Side chain replacements in a nanobody against acetolactate synthase

A glutamate lies among the leucine, isoleucine and alanine side chains on the beta strands of acetolactate synthase, a charged residue in an otherwise greasy patch. The starting nanobody covers this patch with its CDR2 loop, while its CDR3 loop hydrogen bonds along a nearby strand. All structures and outcomes here are computed from models of the interface, not measured.

Target sequence: MERYLLDIKADDKPVLLERVLRVIRHRGFIIKQVAATQNHESHVASVEIIVDSDRPITFITNQIEKLWDVRTVDVTKIARDQLPNNNLQQKVCA

Starting nanobody sequence: EVQLVESGGGLVKPGGSLRLSCAASGFPVRDYVMAWFRQAPGKEREFVSAIFPLGPTLYVDSVKGRFTISRDNAKNSLYLQMNSLRAEDTAVYYCAAGTSKGRDINNLAYWGQGTLVTVSS

The predicted pose of the binder on its target:
Amino acid sequence: MERYLLDIKADDKPVLLERVLRVIRHRGFIIKQVAATQNHESHVASVEIIVDSDRPITFITNQIEKLWDVRTVDVTKIARDQLPNNNLQQKVCA
Amino acid sequence: EVQLVESGGGLVKPGGSLRLSCAASGFPVRDYVMAWFRQAPGKEREFVSAIFPLGPTLYVDSVKGRFTISRDNAKNSLYLQMNSLRAEDTAVYYCAAGTSKGRDINNLAYWGQGTLVTVSS
Repeated sequence: MERYLLDIKADDKPVLLERVLRVIRHRGFIIKQVAATQNHESHVASVEIIVDSDRPITFITNQIEKLWDVRTVDVTKIARDQLPNNNLQQKVCA
Repeated sequence: EVQLVESGGGLVKPGGSLRLSCAASGFPVRDYVMAWFRQAPGKEREFVSAIFPLGPTLYVDSVKGRFTISRDNAKNSLYLQMNSLRAEDTAVYYCAAGTSKGRDINNLAYWGQGTLVTVSS
């Protein structure tokens, strides 16, 4: 199971967050944390979502990028391949 | 120019506590991914904890419930409160910073010089 942070910038619309979360849930990704804010001066919503999945992250980023109000989607890979593989080093130690 | 300077490392007995600080300059910590990593002698650097601009936090499983990451935007600083320390927590601890656009938490753009934490009787 891999872990990712999704960093989403979008137009500040009432149902934006619901649409993003629906895409993630329908594609079988596990939502671990959600944070969202809005800038009333720029009318930009910022959303950070931490997800776990065995599936490629592009299954949801491609769909989220196509939502009308979404401007950008950036992804950071966090789990397993980003940790120094403590299990691998522990296994080689006697 | 961007700088990260860690402090607060030292020698502590098992079960003890220590608070690490990371003073950042050249960027506002509230807008960046801020993270702690550690490297024990002879091992690769490993992820410990991160805090993201909007507040989500992550911890490696071995430190959950014992370590708390935090930041103080007014002081432009990142902290790691380490409680219930164990010998396996002995390492050089590094502060790191970057944007979420790096695709890999291990490849953050900015790194401090590290502060040594030794947990020993």

Each candidate is built on the baseline, meaning the best design so far, and compared with it. Replacements are always in the nanobody, which is numbered sequentially, and the residues they contact belong to the target.

The first candidate combines p.Pro56Leu and p.Arg103Leu. In CDR2, Pro56 rests on target Gln33, Ala35 and Ile50, while Arg103 in CDR3 pairs its backbone with target Lys77. In predicted binding, the pair improves on the start and becomes the baseline. The nanobody shifts, Leu56 additionally reaches Val34, Glu48 and Ile49, and Leu103 lies against Leu5, Asp7 and Glu48. Broader nonpolar packing probably helps, though neither replacement can be credited alone.

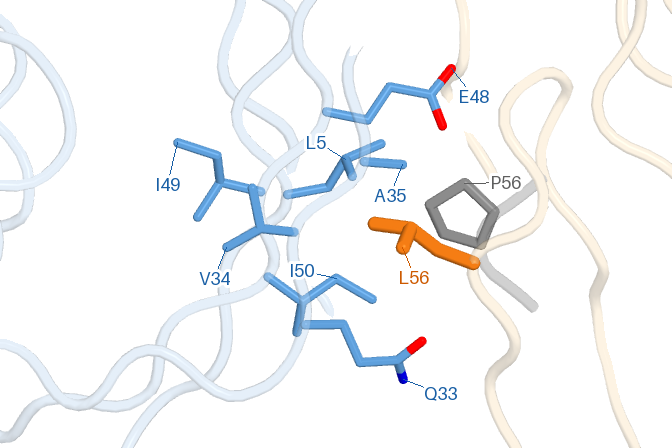
The p.Pro56Leu site, with the old side chain gray, the new one orange, and target residues including Val34, Glu48 and Ile50 blue. Here and below, any dashes link polar atoms that lie close in one sampled model; the text counts only contacts that most of the models share.

Next come p.Leu56His and p.Leu103Tyr, which put polar rings in place of those two leucines, both touching target Glu48. Judged against the baseline, they confer greatly diminished predicted binding. The model finds no reliable placement for the nanobody, so there are no contacts to interpret. The rings may fit poorly where flexible aliphatic chains sat.

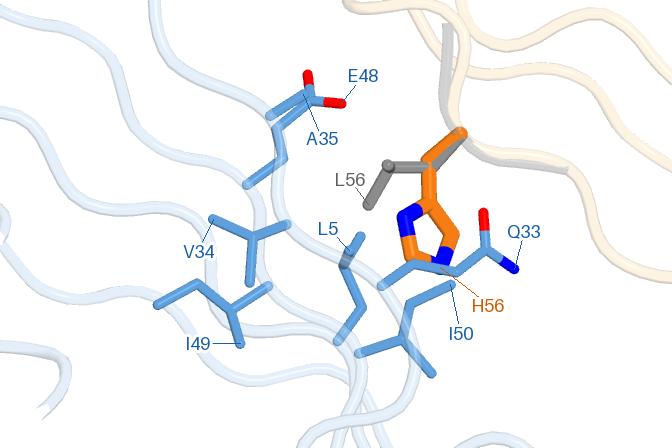
p.Leu56His overlaid on the baseline pose, near target Gln33, Glu48 and Ile50.

The replacement p.Gly55Asn adds a side chain to a CDR2 glycine that only grazes target Glu48. This candidate is expected to associate less readily than the baseline. Asn55 makes no closer contact, but the nanobody moves and its Leu103 leaves target Leu5 and Asp7, although its Ser100 gains hydrogen bonds. Glycine may allow a loop shape that asparagine disturbs.

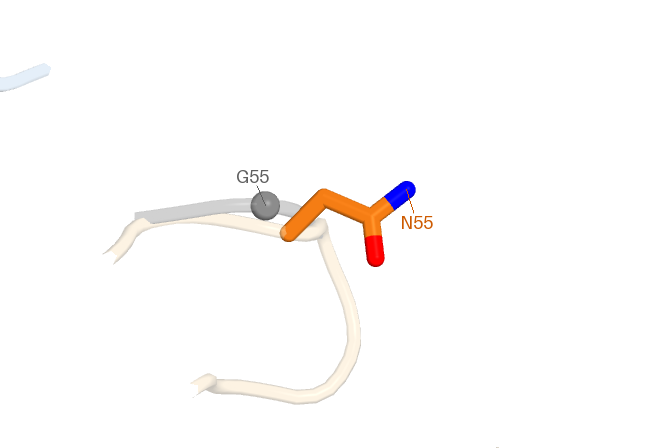
The p.Gly55Asn site, with no target residue near enough to draw.

With p.Leu58Asn, an amide replaces a CDR2 leucine lying against target Ile50 and Ile78. What this does is boost modelled binding, and it is carried forward. Asn58 keeps the Ile78 contact and hydrogen bonds to Arg3, and in the shifted pose nanobody Phe52 settles onto target Ile50 and Ile78. A compact, neutral polar group seems to suit the neighboring arginine.

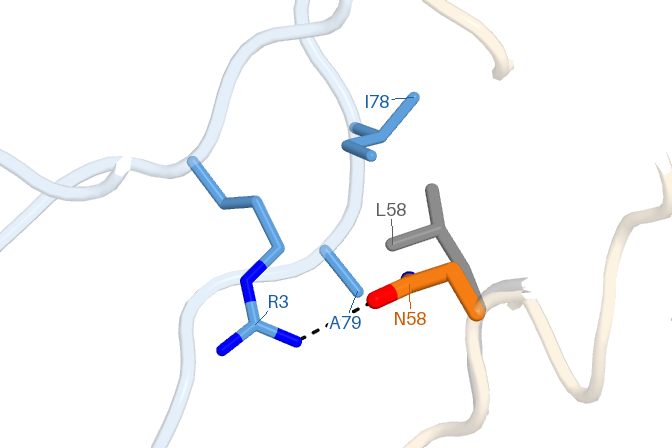
p.Leu58Asn beside target Arg3, Ile78 and Ala79, with the old nanobody overlaid on the new pose.

In CDR3, p.Gly102Val and p.Leu103Arg change residues whose backbones pair with target Val75 and, for Leu103, also Lys77. The thing to know is that together they strengthen the predicted interaction, so both enter the baseline. The Val102 backbone bonds to Thr76, Arg103 keeps the Lys77 pairing, and nanobody Lys101 gains a salt bridge with target Asp74. The benefit may lie in how the whole loop sits.

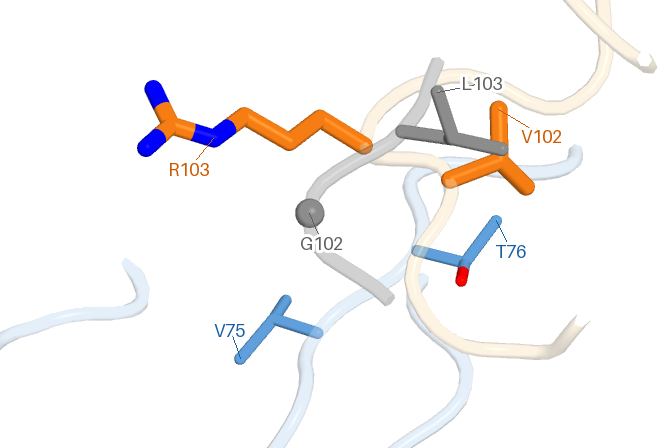
p.Gly102Val and p.Leu103Arg alongside target Val75 and Thr76.

Another candidate carries p.Leu56Ile and p.Asn58Leu. Leu56 spans the target strands bearing Val34 and Ile49, and Asn58 bonds to Arg3. In computed binding, this is a step backward. The pose changes, Ile56 loses Val34 and Ile49, and Leu58 trades the Arg3 bond for contact with Gln82 and Pro84. New backbone bonds elsewhere apparently do not make up for these losses.

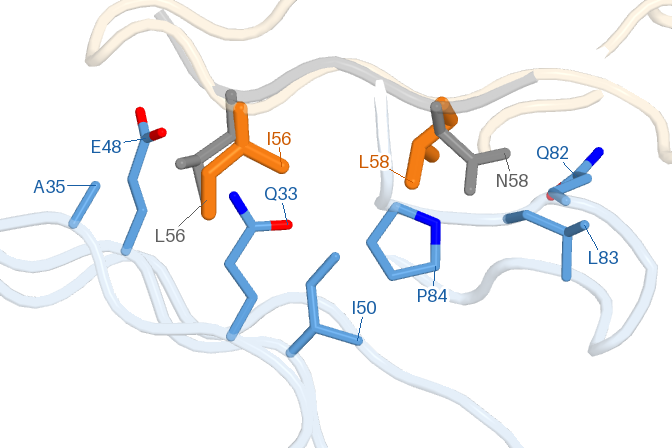
p.Leu56Ile and p.Asn58Leu near target Ile50, Gln82 and Pro84, with the old nanobody overlaid on the new pose.

Now consider p.Leu54Ile with p.Arg103Ser. Leu54 in CDR2 covers target Ala35 through Thr37 and Ser46 through Glu48, while Arg103 pairs with Lys77. Against the baseline, predicted binding is sharply diminished. Ser103 preserves the backbone pairing, but Ile54 loses Ala36 and Thr37, and nanobody Ile105 leaves target Thr76. Reduced packing is a plausible cause, though either replacement could contribute.

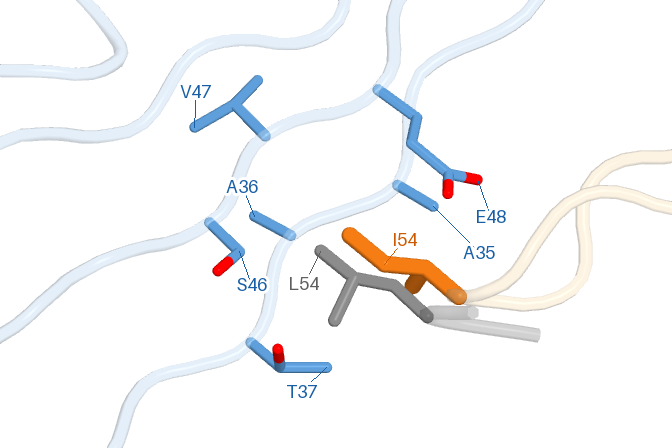
p.Leu54Ile against target Ala35 through Thr37 and Ser46 through Glu48.

The pair p.Leu54Gly and p.Lys101Ile changes that same leucine and the CDR3 lysine bridging to target Asp74. The candidate is predicted to associate far less readily, and no dependable pose emerges. Glycine has no side chain to pack and isoleucine has no charge, so both interactions are presumably forfeited.

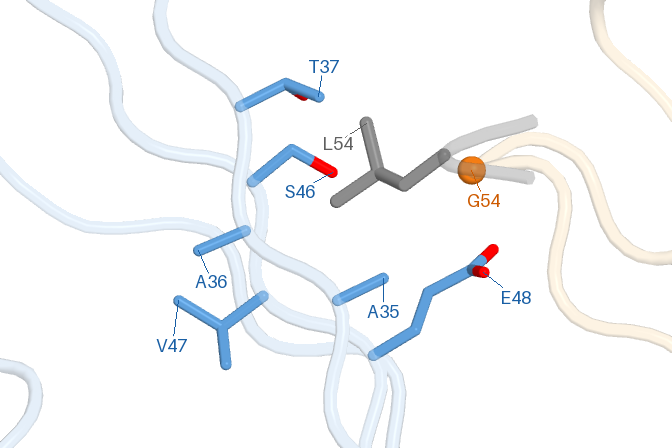
p.Leu54Gly facing target residues including Ala35, Thr37 and Glu48.

In p.Phe52Val, valine replaces a CDR2 ring touching target Leu5, Ile50 and Ile78. Its effect is to reduce modelled binding. Val52 touches Leu5 and Glu48 but reaches neither isoleucine, which suggests that spanning this hydrophobic patch takes a large side chain.

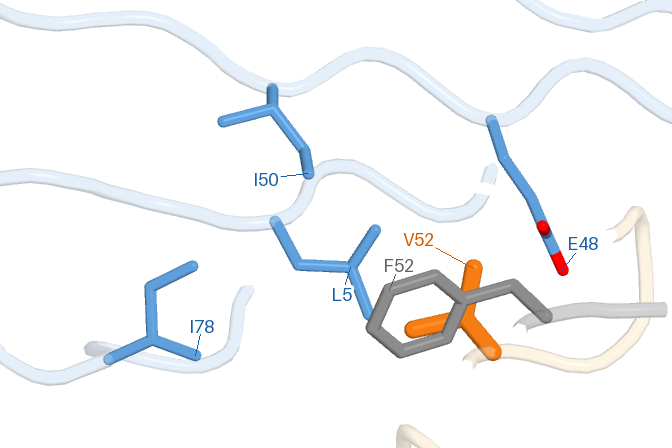
p.Phe52Val among target Leu5, Glu48, Ile50 and Ile78.

Here p.Leu54Ile appears alone, where leucine lies across the target strands bearing Ala36 and Val47. The key point is that it greatly weakens the predicted interaction. Ile54 keeps the same partners, so local contacts do not explain the result. Nanobody Ser100 and Ile105 both lose contact with target Thr76, however, so branching nearer the backbone may subtly alter how the nanobody sits.

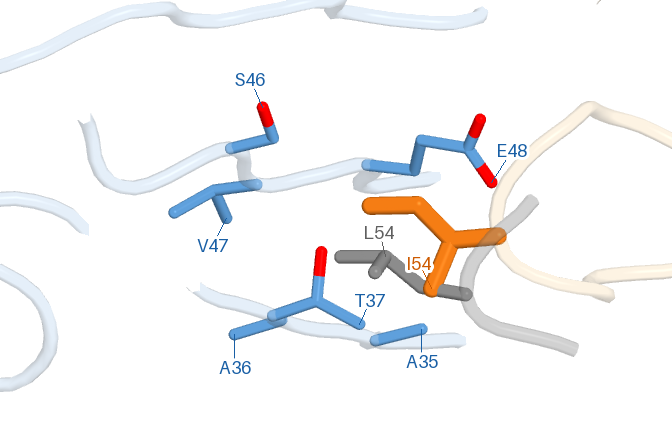
The p.Leu54Ile site with target Ala36, Thr37, Val47 and their neighbors.

The replacements p.Leu56Trp and p.Val102Leu enlarge a residue lying on target Val34 and Ile49 and another whose backbone bonds to Thr76. For predicted binding, this is a long step backward. The complex cannot be modelled with confidence. Tryptophan may be too bulky here, but its effect is not isolated.

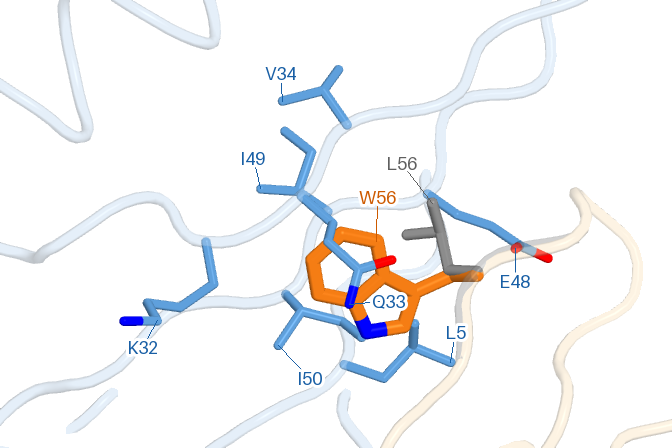
p.Leu56Trp superimposed on the baseline pose, near target Lys32, Val34 and Ile50.

In the next candidate, p.Val29Leu alters a CDR1 residue with no stable target contact, and p.Asn58Leu alters the partner of target Arg3. Relative to the baseline, they confer much poorer computed binding. Leu29 likewise finds no steady partner, Leu58 cannot hydrogen bond to Arg3, and nanobody Phe52 leaves target Ile50 and Ile78. The earlier p.Asn58Leu candidate shows the same Phe52 loss, hinting that Asn58 helps position the ring.

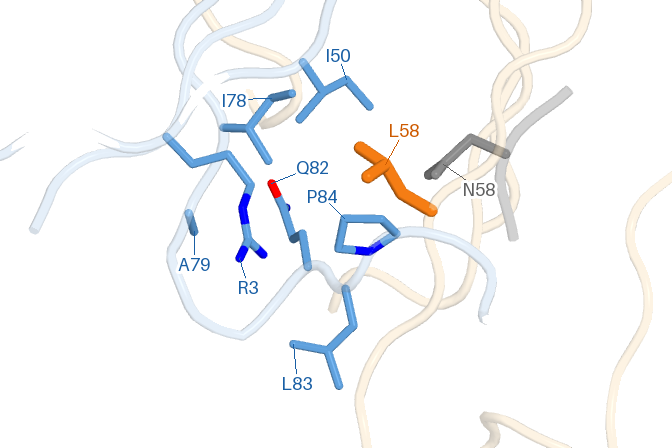
p.Asn58Leu with target residues including Arg3, Ile78, Gln82 and Pro84.

Combining p.Leu56Ile with p.Asn58Tyr again changes the residues touching target Ile49 and Arg3. This candidate is expected to associate much less readily. Ile56 loses Ile49, while Tyr58 leans on Arg3 and hydrogen bonds to the Ala79 backbone instead. Nanobody Ser100 also leaves target Asp7. The new contacts seem a poor exchange for the old ones.

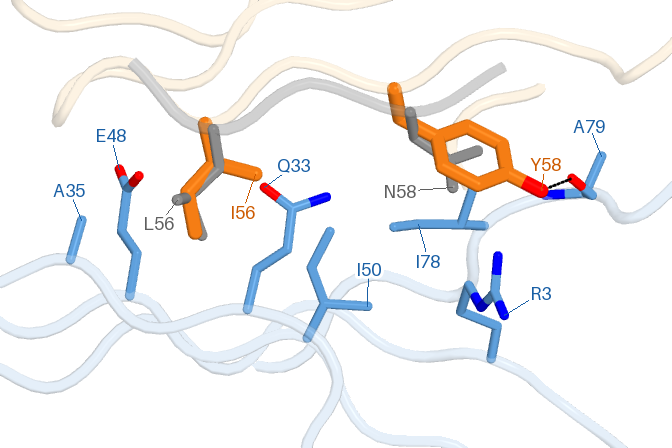
p.Leu56Ile and p.Asn58Tyr near target Arg3, Ile50, Ile78 and Ala79.

On its own, p.Asn58Lys puts a positive charge where asparagine meets target Arg3 and Ile78. What it does is cut predicted binding severely, leaving no trustworthy pose. Repulsion from the arginine is a reasonable inference, and the longer chain may also be hard to accommodate.

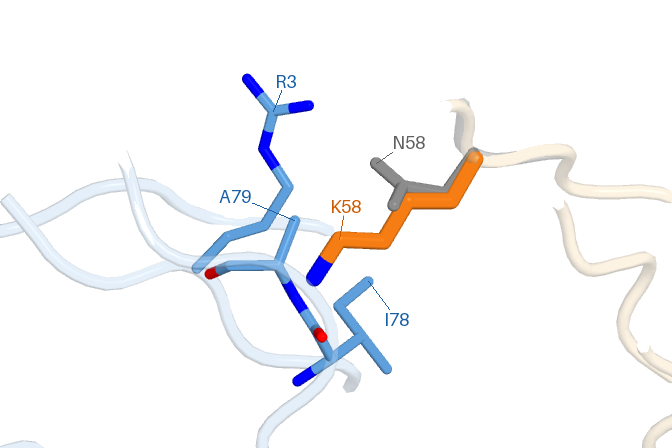
p.Asn58Lys overlaid on the baseline pose, beside target Arg3, Ile78 and Ala79.

The pair p.Leu56Tyr and p.Ile105Leu involves both loops: Leu56 rests on target Gln33 through Ala35 and Glu48 through Ile50, and Ile105 on Thr76 and Ile78. Notably, it weakens the modelled interaction greatly. No convincing arrangement is found. Every candidate with an aromatic ring at position 56 shares this result, which suggests crowding, although each carries a second replacement.

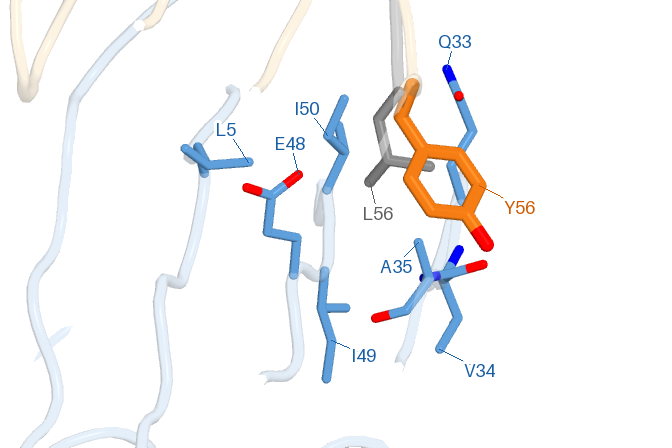
p.Leu56Tyr placed on the baseline pose, near target Val34, Glu48 and Ile50.

With p.Asn58Asp and p.Ser100Gly, the changes fall on the partner of target Arg3 and on a CDR3 serine bonded to Asp7 and Thr76. In terms of predicted binding, this is a major setback, and the pose is too uncertain to read. Aspartate might be expected to suit an arginine, but any such benefit is not apparent. Losing the serine hydroxyl or loosening CDR3 could be responsible.

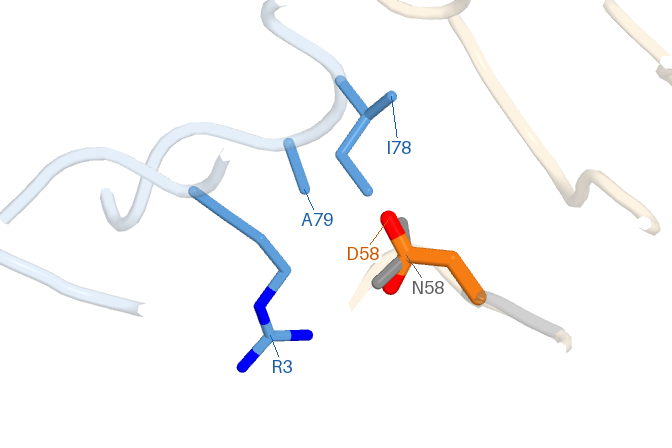
p.Asn58Asp superimposed on the baseline pose, by target Arg3, Ile78 and Ala79.

Next, p.Pro53Asn replaces a CDR2 proline touching target Glu48, and p.Ile105Phe replaces the isoleucine lying along Thr76, Lys77 and Ile78. Compared with the baseline, computed binding is greatly diminished. Asn53 only skims Glu48, Phe105 retains just Ile78, and the shifted nanobody loses its Asp74 salt bridge and backbone pairing with Lys77 on the target. The ring may pry CDR3 off its strand, or CDR2 may miss the rigidity of proline.

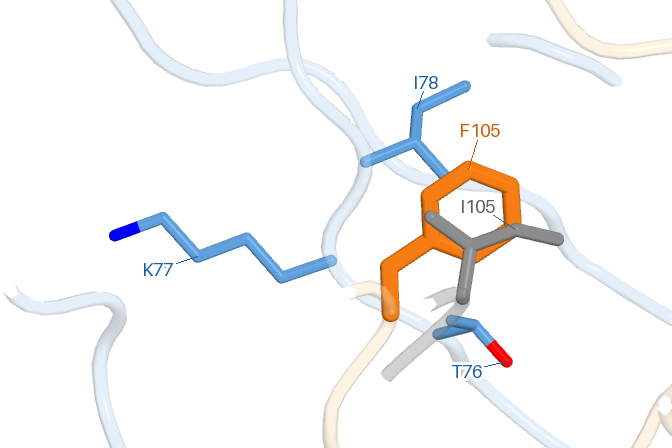
p.Ile105Phe next to target Thr76, Lys77 and Ile78.

In p.Leu54Phe and p.Ser100Asp, a ring replaces the leucine covering target Ala35 through Thr37 and Ser46 through Glu48, and an acid replaces the serine bonded to target Asp7 and Thr76. The candidate is predicted to associate far less readily than the baseline, and it cannot be placed on the target with any certainty. Nanobody Asp100 may be repelled by the like charge of target Asp7, and the ring may not fit where leucine does, but the two effects cannot be separated.

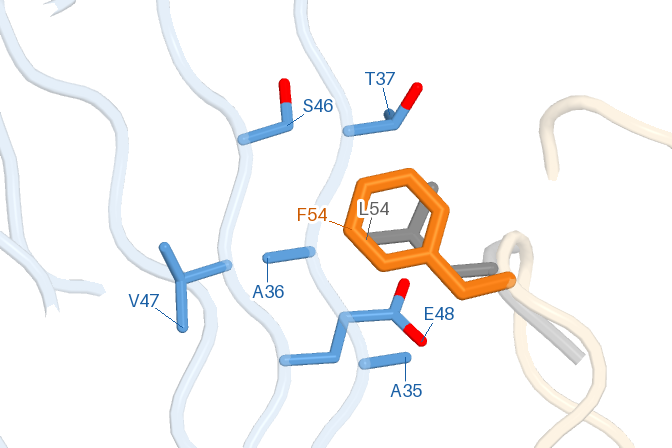
p.Leu54Phe overlaid on the baseline pose, facing target Ala35 through Thr37 and Ser46 through Glu48.

The replacements p.Leu56Ile and p.Ile105Leu swap isomers at residues resting on target Ile49 and Ile78, respectively. What they do is reduce modelled binding sharply. Leu105 keeps its partners, but Ile56 misses Ile49, nanobody Phe52 loses target Ile50, and nanobody Ser100 loses its bond to target Thr76. Ile56 misses Ile49 in every candidate carrying it, so branching probably matters even at equal size.

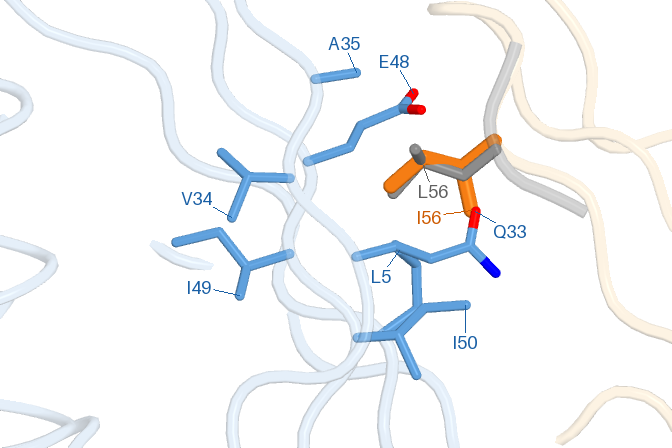
p.Leu56Ile among target residues including Val34, Ile49 and Ile50.

The best design overall is the fifth candidate, which differs from the start by p.Pro56Leu, p.Leu58Asn and p.Gly102Val, with position 103 back to arginine. Its predicted binding is far better than that of the start, and its interface is modelled with confidence.

Final nanobody sequence: EVQLVESGGGLVKPGGSLRLSCAASGFPVRDYVMAWFRQAPGKEREFVSAIFPLGLTNYVDSVKGRFTISRDNAKNSLYLQMNSLRAEDTAVYYCAAGTSKVRDINNLAYWGQGTLVTVSS

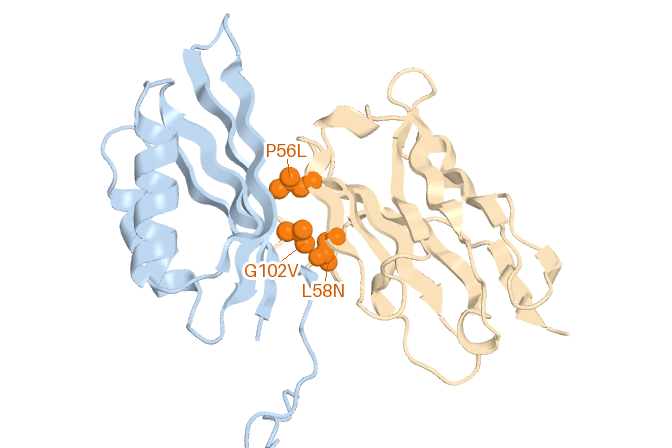
The whole final complex, with the target pale blue, the nanobody pale orange, and the side chains that differ from the start as orange spheres.

The predictions favor a nanobody whose CDR2 lays precisely shaped hydrophobic side chains across the target strands. That means a large ring at position 52 over target Leu5, Ile50 and Ile78, and leucines at 54 and 56 beside target Glu48, with glycine between them. Position 58 does best with a small neutral amide facing target Arg3. In CDR3, they favor Ser100 at target Asp7, Lys101 at target Asp74, and backbone bonds from Val102, Arg103 and Ile105 to target Thr76 and Lys77, although these positions are only varied in paired replacements.

The predictions argue against isoleucine at 54, a smaller side chain at 52 and lysine at 58. With less certainty, because other replacements accompany them, they also disfavor glycine or phenylalanine at 54, aromatic rings or isoleucine at 56, an acid at 100 and departures from isoleucine at 105. On this target, they reward side chains that fit closely while leaving both loops in place.